Researcher: The target is a glutathione S-transferase N-terminal domain-containing protein from Motiliproteus.

Target sequence: MKSVRRALGLGVSVLETLVPRNRKRTLKGLSLYHYPACPYCLRVRFAMHRLGVAVECRDIDRRRRWREQLEGEGGKVQVPCLRIAGGDGDVWLYESAAIVDYLQARAREEGR

Starting nanobody, numbered sequentially: EVQLVESGGGLVQAGGSLRLSCVASGIDIESNLMAWYRQPPGNERDWVATIYRDSINYADSVKGRFTVSRDNAKNTLYLQMNSLEPEDTATYYCWDNKEKIWGQGTLVTVSS

Structure prediction before any mutation:
Amino acid sequence: MKSVRRALGLGVSVLETLVPRNRKRTLKGLSLYHYPACPYCLRVRFAMHRLGVAVECRDIDRRRRWREQLEGEGGKVQVPCLRIAGGDGDVWLYESAAIVDYLQARAREEGR
Amino acid sequence: EVQLVESGGGLVQAGGSLRLSCVASGIDIESNLMAWYRQPPGNERDWVATIYRDSINYADSVKGRFTVSRDNAKNTLYLQMNSLEPEDTATYYCWDNKEKIWGQGTLVTVSS
């Protein structure tokens, strides 16, 4: 099961190489918790490619640290989840559609 | 003169309910990512819930008991807390992600 999920995530990674990376804008203060083959996570990653933005990705199946942070600090082990840097505490945004909408808004503000 | 002011905290018995309000002034919160946090006595601030547009997400510890809503006409964010437990005792804060500001907090004490 995990091998098939990783293969699908690798397919998205190949699509990422087809988008000019030198035009991507890194959105600061954002981290995406995901695993490669999660369908809702792929929706977010595909949207990032359409928008020309990059966000630090944290694979919860590859690093125990990321899963522990999502559970302990985010409050639930559910992906995709966007961690947004706040003042004293980070904001945890779940739901792929909401994450995509947020990234669109940030891309407009950052990209003009 | 951007402000968030929480209110509605108080002393309540276990199993009881409270509704917290966060009134915003100087900003329009309609499309903003907003969050509720809480800080138990002697502990760090914990994420409780996030609202962005129509997407609302809760920490597992409060899911099913707490409900977030927003009244755009009153520029107010609400947290309805039901089935309160002593572990819910904390100072509750609202936060606006766009302006990076906190309210002053409102204390909720749940007695057994």
């Amino acid at each position: 099961m995990k091998s098939v999920r990783r293969a699908l995530g690798l397919g998205v990674s190949v699509l990422e190489t087809l988008v000019p990376r030198n035009r991507k804008r890194t959105l600061k203060g954002l981290s995406l918790y995901h695993y490669p083959a999660c369908p809702y996570c792929l929706r977010v990653r595909f949207a990032m490619h359409r928008l020309g933005v990059a966000v630090e990705c944290r694979d919860i199946d590859r690093r125990r640290r990321w899963r522990e942070q999502l559970e302990g600090e985010g409050g639930k082990v559910q992906v995709p989840c966007l961690r947004i840097a706040g003042g004293d505490g980070d904001v945890w945004l779940y739901e792929s559609a909401a994450i995509v909408d947020y990234l669109q808004a940030r891309a407009r503000e950052e990209g003009r | 003169e951007v402000q968030l002011v929480e209110s509605g905290g108080g002393l309540v018995q276990a199993g009881g309910s409270l509704r917290l309000s966060c009134v915003a002034s100087g900003i329009d919160i309609e499309s903003n990512l907003m969050a509720w946090y809480r800080q138990p006595p002697g502990n760090e601030r914990d994420w409780v819930a996030t609202i962005y547009r129509d997407s609302i997400n809760y920490a597992d510890s409060v899911k099913g008991r707490f409900t977030v809503s927003r009244d755009n006409a009153k520029n107010t964010l609400y947290l309805q807390m039901n089935s309160l437990e002593p572990e819910d005792t904390a100072t509750y804060y609202c936060w606006d992600n766009k302006e990076k500001i906190w309210g002053q907090g409102t204390l909720v004490t749940v007695s057994s």

Modeller: All structures and binding effects here are computed predictions, and experiments might show otherwise.

Researcher: The first trial makes K98→R and K100→R in the binder's CDR3, where the lysines graze target E109 and A85, respectively. How does this alter recognition?

Modeller: Predicted recognition worsens sharply, with no reliable pose. Both replacements keep the positive charge, and these faint contacts don't explain the loss.

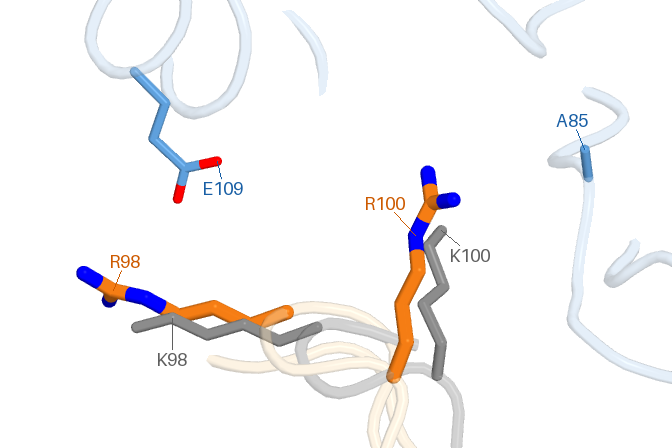
K98→R and K100→R near target E109 and A85, with old side chains gray, new ones orange and target residues blue. Throughout, dashed lines are the polar contacts of just the one model drawn; the discussion ignores those that don't recur across predictions.

Researcher: Next come L33→G in CDR1 and Y58→I in CDR2. L33 rests against target V91, L93 and Y102, while Y58 brushes target K76. How does this fare against the parent, our best design so far?

Modeller: It is predicted to fare far worse, without a dependable pose. Glycine probably leaves that hydrophobic patch uncovered, though Y58→I may contribute.

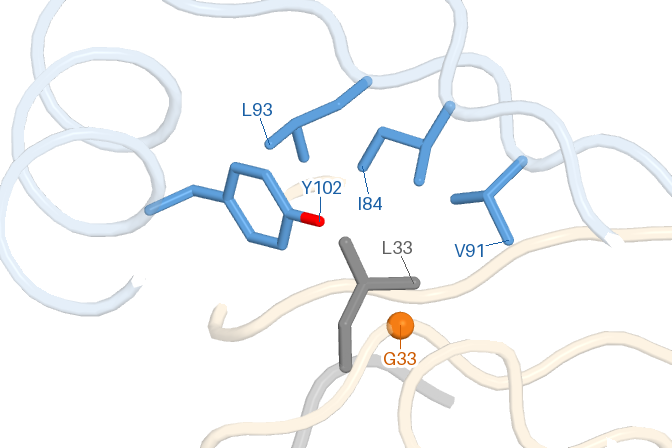
L33→G beside target V91, L93 and Y102.

Researcher: Take L33→F, Y52→E, S55→F and Y58→R. In CDR2, Y52 lies against target L93, A98, D101 and Y102, and S55 grazes target Y94, E95 and A98. Does this help or harm?

Modeller: It harms predicted binding severely, and no convincing complex emerges. One plausible cause is trading an aromatic ring for a negative charge beside target D101.

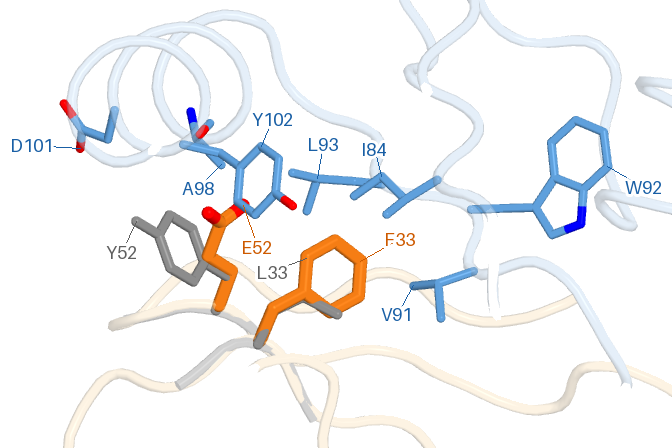
L33→F and Y52→E, laid onto the parent's pose, near target V91, L93, D101 and Y102.

Researcher: Characterise N97→D with E99→T, in CDR3. N97 hydrogen-bonds to target Y102, and E99 has no stable contact.

Modeller: Predicted binding improves, making this the parent. D97 keeps the hydrogen bond and also presses against that tyrosine, while T99 stays free. Binder Y52, N57 and K63 gain hydrogen bonds, although binder Y37 loses some and L33 leaves target L93. A carboxylate may accept the tyrosine's hydrogen bond better, but neither replacement is isolated.

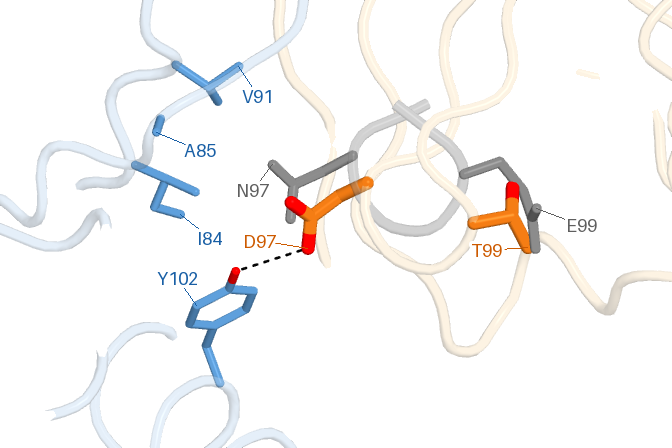
N97→D and E99→T, with target V91 and Y102.

Researcher: Would T50→L, S55→N, Y58→W and D97→G hurt? Besides the D97 contact, T50 touches target V91, S55 hydrogen-bonds to the backbone of target Y94, and Y58 skims target G74.

Modeller: Yes, they are predicted to hurt badly, leaving no trustworthy pose. Glycine cannot replace the aspartate's hydrogen bond, and the larger side chains may crowd the interface.

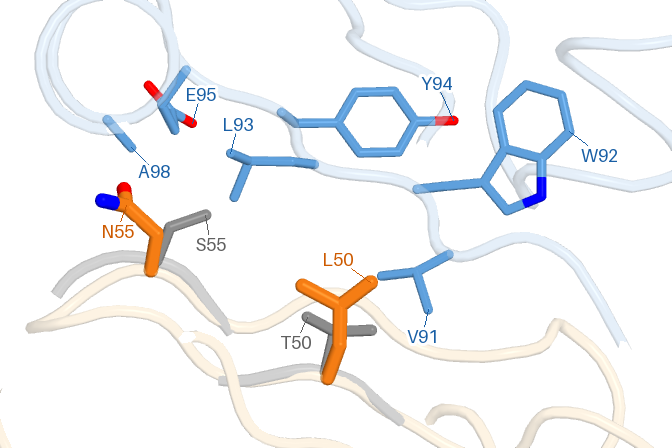
S55→N and T50→L, laid onto the parent's pose, near target V91, Y94 and E95.

Researcher: How do D28→I, D54→S, K98→V and T99→R alter recognition? Of these residues, only K98 has a steady partner, now forming a salt bridge with target E109.

Modeller: Predicted recognition worsens. None of the new residues holds a contact. Binder Y37 also lets go of target G89, and binder Y52 loses its hydrogen bond to target D101. The missing salt bridge is a likely contributor.

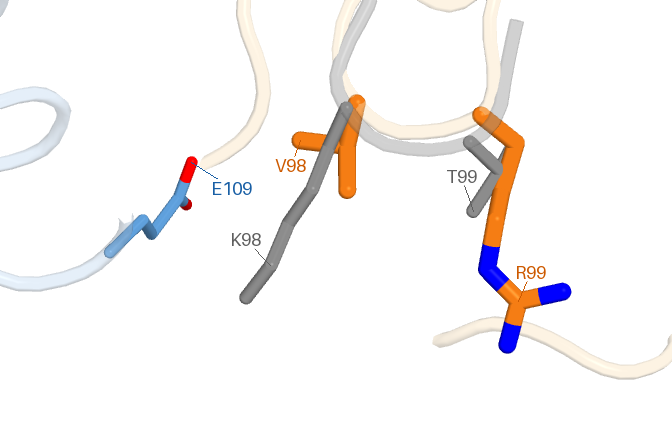
K98→V and T99→R, with target E109.

Researcher: How does S31→R with S55→A fare? S31, in CDR1, has no lasting contact, and S55 bonds to target Y94's backbone.

Modeller: It fares better in the prediction and becomes the parent. A55 nestles against target E95, suggesting that a small side chain suffices without the hydrogen bond. R31 sits near target R108, a like charge, so its contacts don't explain the gain.

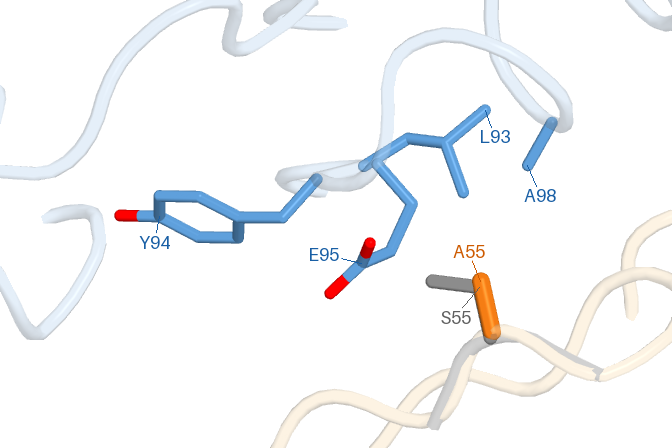
S55→A near target Y94, E95 and A98.

Researcher: Consider R31→F, Y52→F, N57→L and W95→G. R31 neighbours target R108, Y52 hydrogen-bonds to target D101, and N57 bonds to target W92's backbone while touching target Y94. In CDR3, W95 covers target G86 and G87. Help or harm?

Modeller: Considerable predicted harm, with no credible pose. The replacements remove hydrogen-bonding groups and a broad ring, and any of those losses could matter.

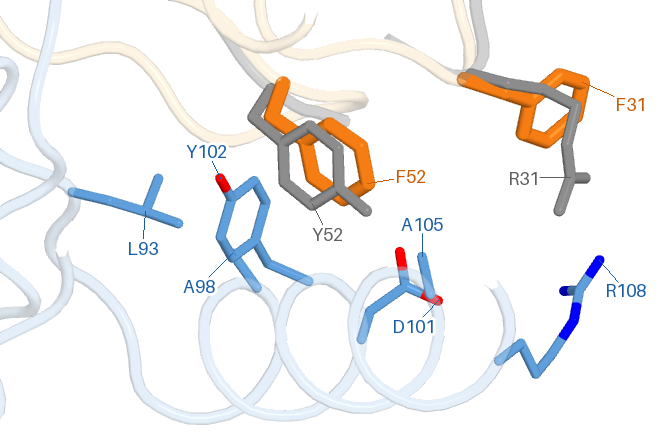
Y52→F and R31→F, laid onto the parent's pose, near target D101, Y102 and R108.

Researcher: Characterise R53→K with W95→I. R53, in CDR2, forms a salt bridge with target D101, and W95 lies on the target's G86–G87 loop.

Modeller: Predicted binding is greatly impaired, and the pose is uncertain. Glycines expose backbone that a flat ring probably covers better than isoleucine. Lysine also lacks arginine's ability to engage both carboxylate oxygens readily.

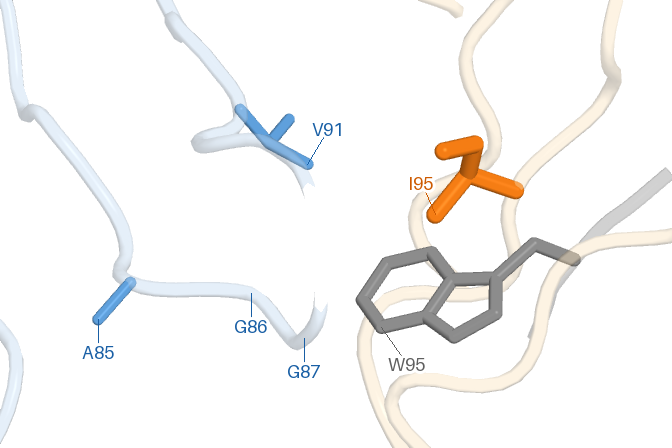
W95→I beside target G86, G87 and V91.

Researcher: Would Y52→Q and A55→L hurt? Y52 spans target L93 and the helix bearing D101, while A55 meets target E95.

Modeller: Yes, heavily, according to the prediction, which finds no firm pose. Glutamine can hydrogen-bond but has no ring to pack with, and leucine may be too large for its spot.

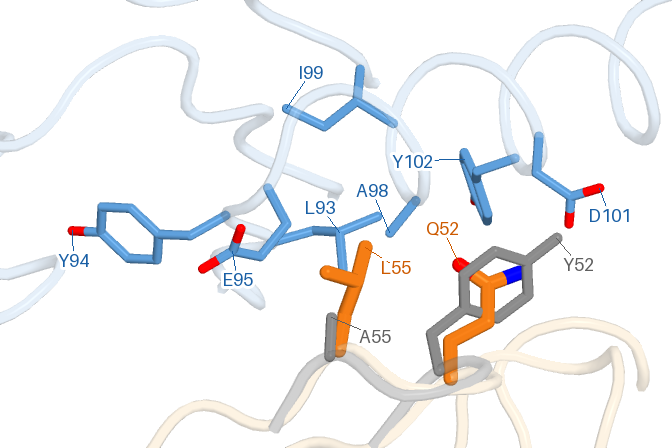
Y52→Q and A55→L, laid onto the parent's pose, near target L93, E95 and D101.

Researcher: How do T50→F, Y52→M, N57→W and W95→L alter recognition? T50 and N57 line the target's V91–Y94 stretch, Y52 meets its helix and W95 its glycine loop.

Modeller: Predicted recognition becomes much worse, with no settled placement. Adding rings along the strand may cause crowding, while removing the existing ones may leave gaps.

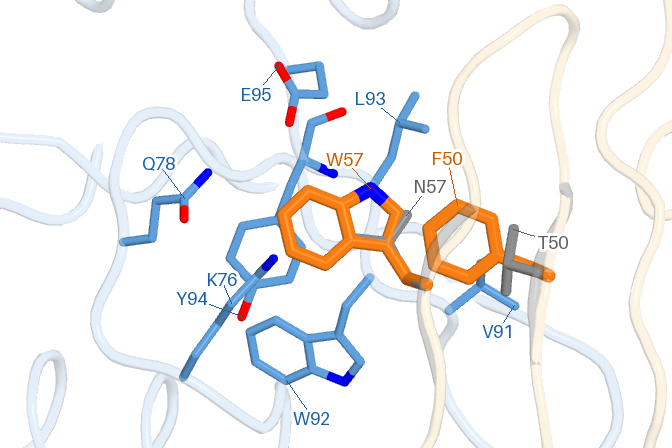
N57→W and T50→F, laid onto the parent's pose, near target V91, W92 and Y94.

Researcher: How does Y52→L with R53→K fare? Both original residues bond to target D101.

Modeller: Far worse, by prediction, and no pose is well supported. Leucine stays hydrophobic but cannot hydrogen-bond, and lysine changes the salt bridge's geometry. Disturbing both partners of that aspartate is plausibly costly.

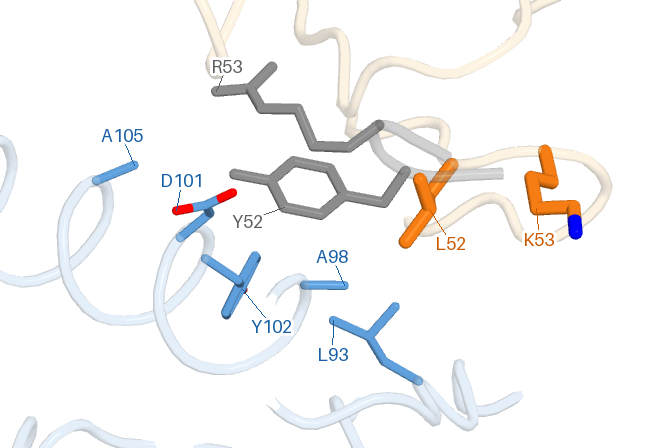
Y52→L and R53→K near target L93, D101 and Y102.

Researcher: Do A55→M and N57→R help or harm? A55 touches target E95, and N57 engages target W92 and Y94.

Modeller: They harm predicted binding greatly. M55 finds no steady partner. R57 still touches target Y94, but its backbone partner shifts from target W92 to G74, and it approaches the positive target K76. Binder K63 loses its bond to target G75. Excess length and charge repulsion may both count.

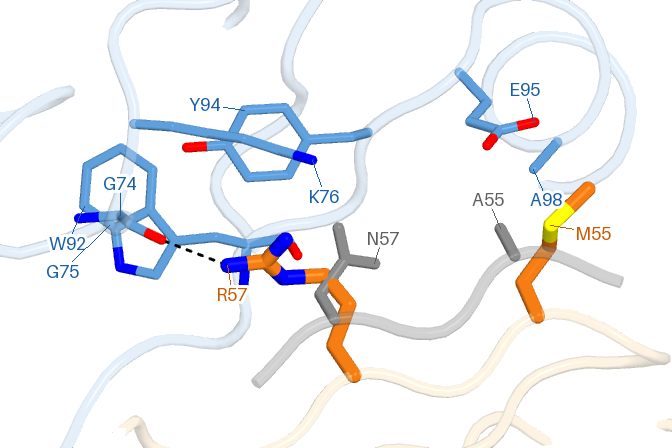
N57→R and A55→M near target G74, K76, Y94 and E95.

Researcher: Characterise L33→E, R53→K, Y58→V and D97→E. L33 touches target V91 and Y102, R53 pairs with target D101, Y58 grazes target G74, and D97 bonds to target Y102.

Modeller: Predicted binding is badly impaired, with no reliable arrangement. E33 would put charge on a hydrophobic patch, close to another carboxylate, E97, which seems a likely part of the problem.

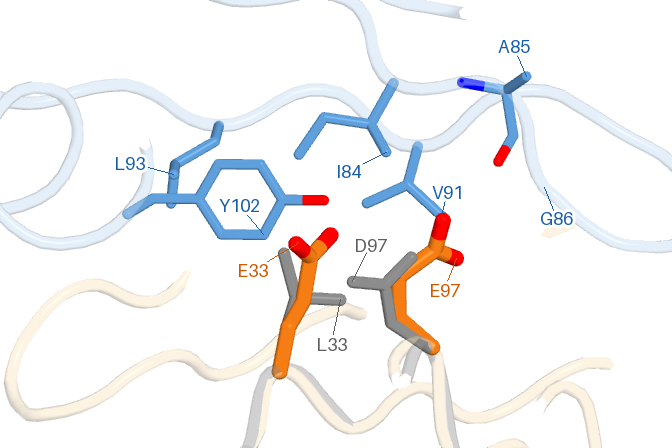
L33→E and D97→E, laid onto the parent's pose, near target V91, L93 and Y102.

Researcher: Would Y52→K and W95→Y hurt? These rings lie on the target's D101 helix and glycine loop, respectively.

Modeller: Yes, a large loss is predicted, without a dependable pose. Lysine could pair with target D101, but probably cannot reproduce tyrosine's packing. The smaller ring at binder position 95 may also cost something.

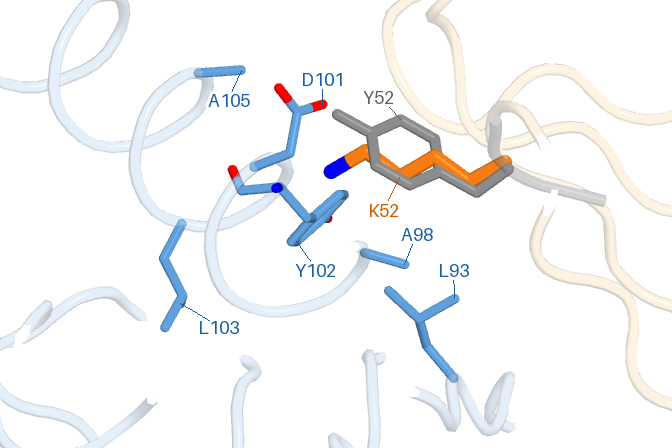
Y52→K, laid onto the parent's pose, near target L93, A98, D101 and Y102.

Researcher: How do N57→S and T99→G alter recognition? N57 bonds to target W92's backbone and touches target Y94, while T99 has no regular partner.

Modeller: Predicted recognition is essentially unchanged, so the parent stays. S57 keeps only the Y94 contact, and G99 has none. Binder T50 now bonds to target W92's backbone, and binder Y37 and W47 gain packing, which may compensate.

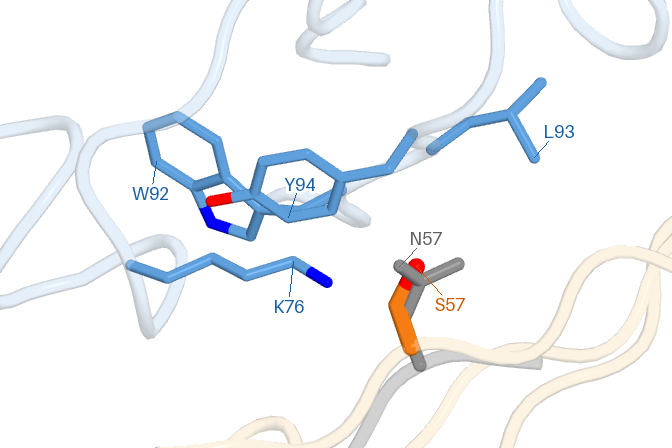
N57→S near target W92 and Y94.

Researcher: How do N32→R, M34→I, N57→S and K100→R fare together? N32 and M34, in CDR1, have no steady contacts, N57 engages target W92 and Y94, and K100 grazes target A85.

Modeller: They are predicted to fare better, giving a new parent. R100 hydrogen-bonds to the backbone of target A85 and G86, S57 keeps both asparagine contacts, and R32 and I34 stay free. Binder Y37 gains contacts with target G87 and V91, while binder T50 leaves V91. Arginine's many donors plausibly suit exposed loop backbone, but the same replacement accompanied a large loss in the first trial, so context seems to matter.

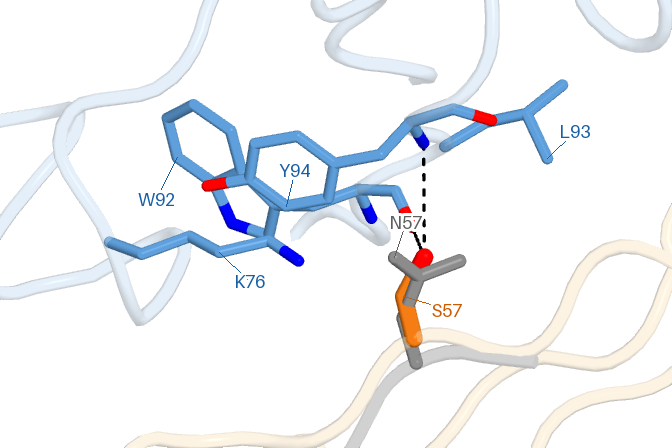
N57→S beside target W92, L93 and Y94.

Researcher: Do L33→F, Y52→F, S57→R and D97→E help or harm? L33 and D97 meet target Y102, Y52 bonds to target D101, and S57 to target W92's backbone.

Modeller: They harm predicted binding, and the binder sits differently. F33 touches target D101 and Y102, F52 slides toward target Q104 and A105, and R57 forms a salt bridge with target D101. E97 touches target Y102 and R106 but nears the negative target E109. These contacts apparently don't repay the lost hydrogen bonds.

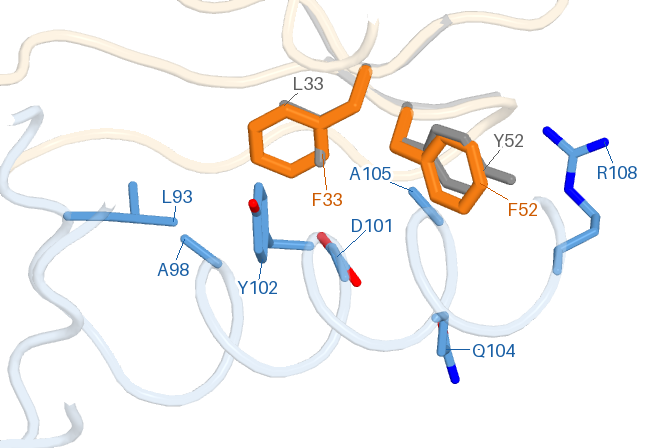
Y52→F and L33→F, with the parent laid onto the new pose, near target D101, Y102 and A105.

Researcher: Characterise A55→F with R100→K. A55 sits against target E95, and R100 bonds to the backbone of target A85 and G86.

Modeller: Predicted binding is strongly impaired, with no convincing pose. Earlier parents tolerated K100, so phenylalanine's bulk is the likelier cause, although losing arginine's bonds may add to it.

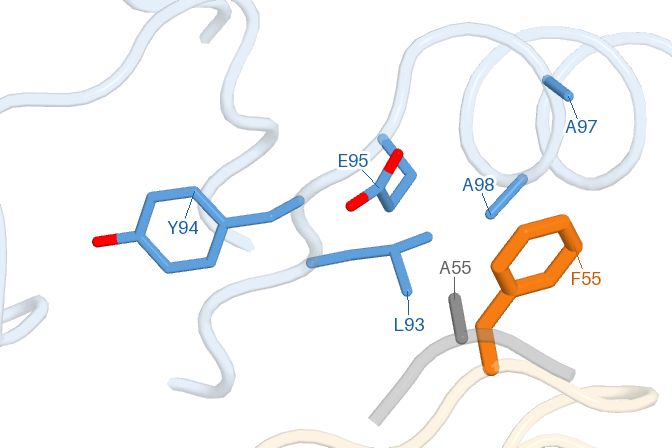
A55→F near target Y94, E95 and A98.

Researcher: Which design is best overall, and what does this target want?

Modeller: The best carries S31→R, N32→R, M34→I, S55→A, N57→S, N97→D, E99→T and K100→R. It is predicted to bind far better than the start, with moderate confidence in the interface.

Its sequence: EVQLVESGGGLVQAGGSLRLSCVASGIDIERRLIAWYRQPPGNERDWVATIYRDAISYADSVKGRFTVSRDNAKNTLYLQMNSLEPEDTATYYCWDDKTRIWGQGTLVTVSS

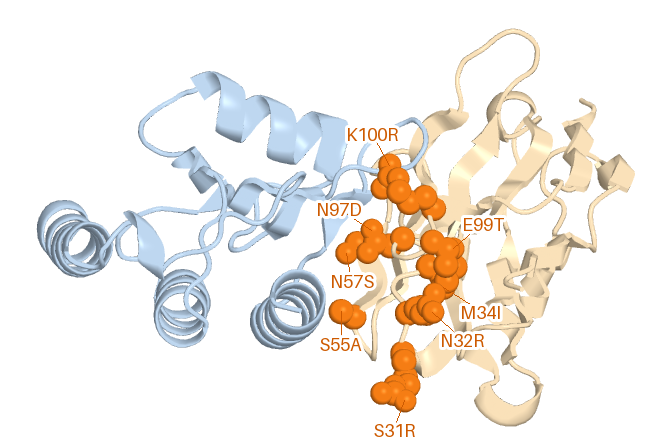
The final complex, with the target pale blue, the binder pale orange and side chains that differ from the start as orange spheres.

Modeller: Along the target's helix, the predictions favor binder Y52 for both packing and hydrogen bonding, R53 paired with target D101, L33 and D97 against target Y102, and K98 paired with target E109. Around target W92 to E95, they favor compact side chains: alanine or serine at binder position 55, and serine or asparagine at 57.

On the target's A85–G89 loop, they favor the broad ring of binder W95 and backbone hydrogen bonds from binder R100 and Y37. Other framework residues, never varied, complete the interface: binder R45 pairs with target D88, W47 covers target V91 and W92, K63 bonds to target G75, and W102 rests on target G87.

The predictions argue against bulk at binder positions 50, 55 and 57, against replacing L33, Y52, R53 or W95, and against assuming lysine and arginine are interchangeable. Every trial combines replacements, so each preference remains an inference.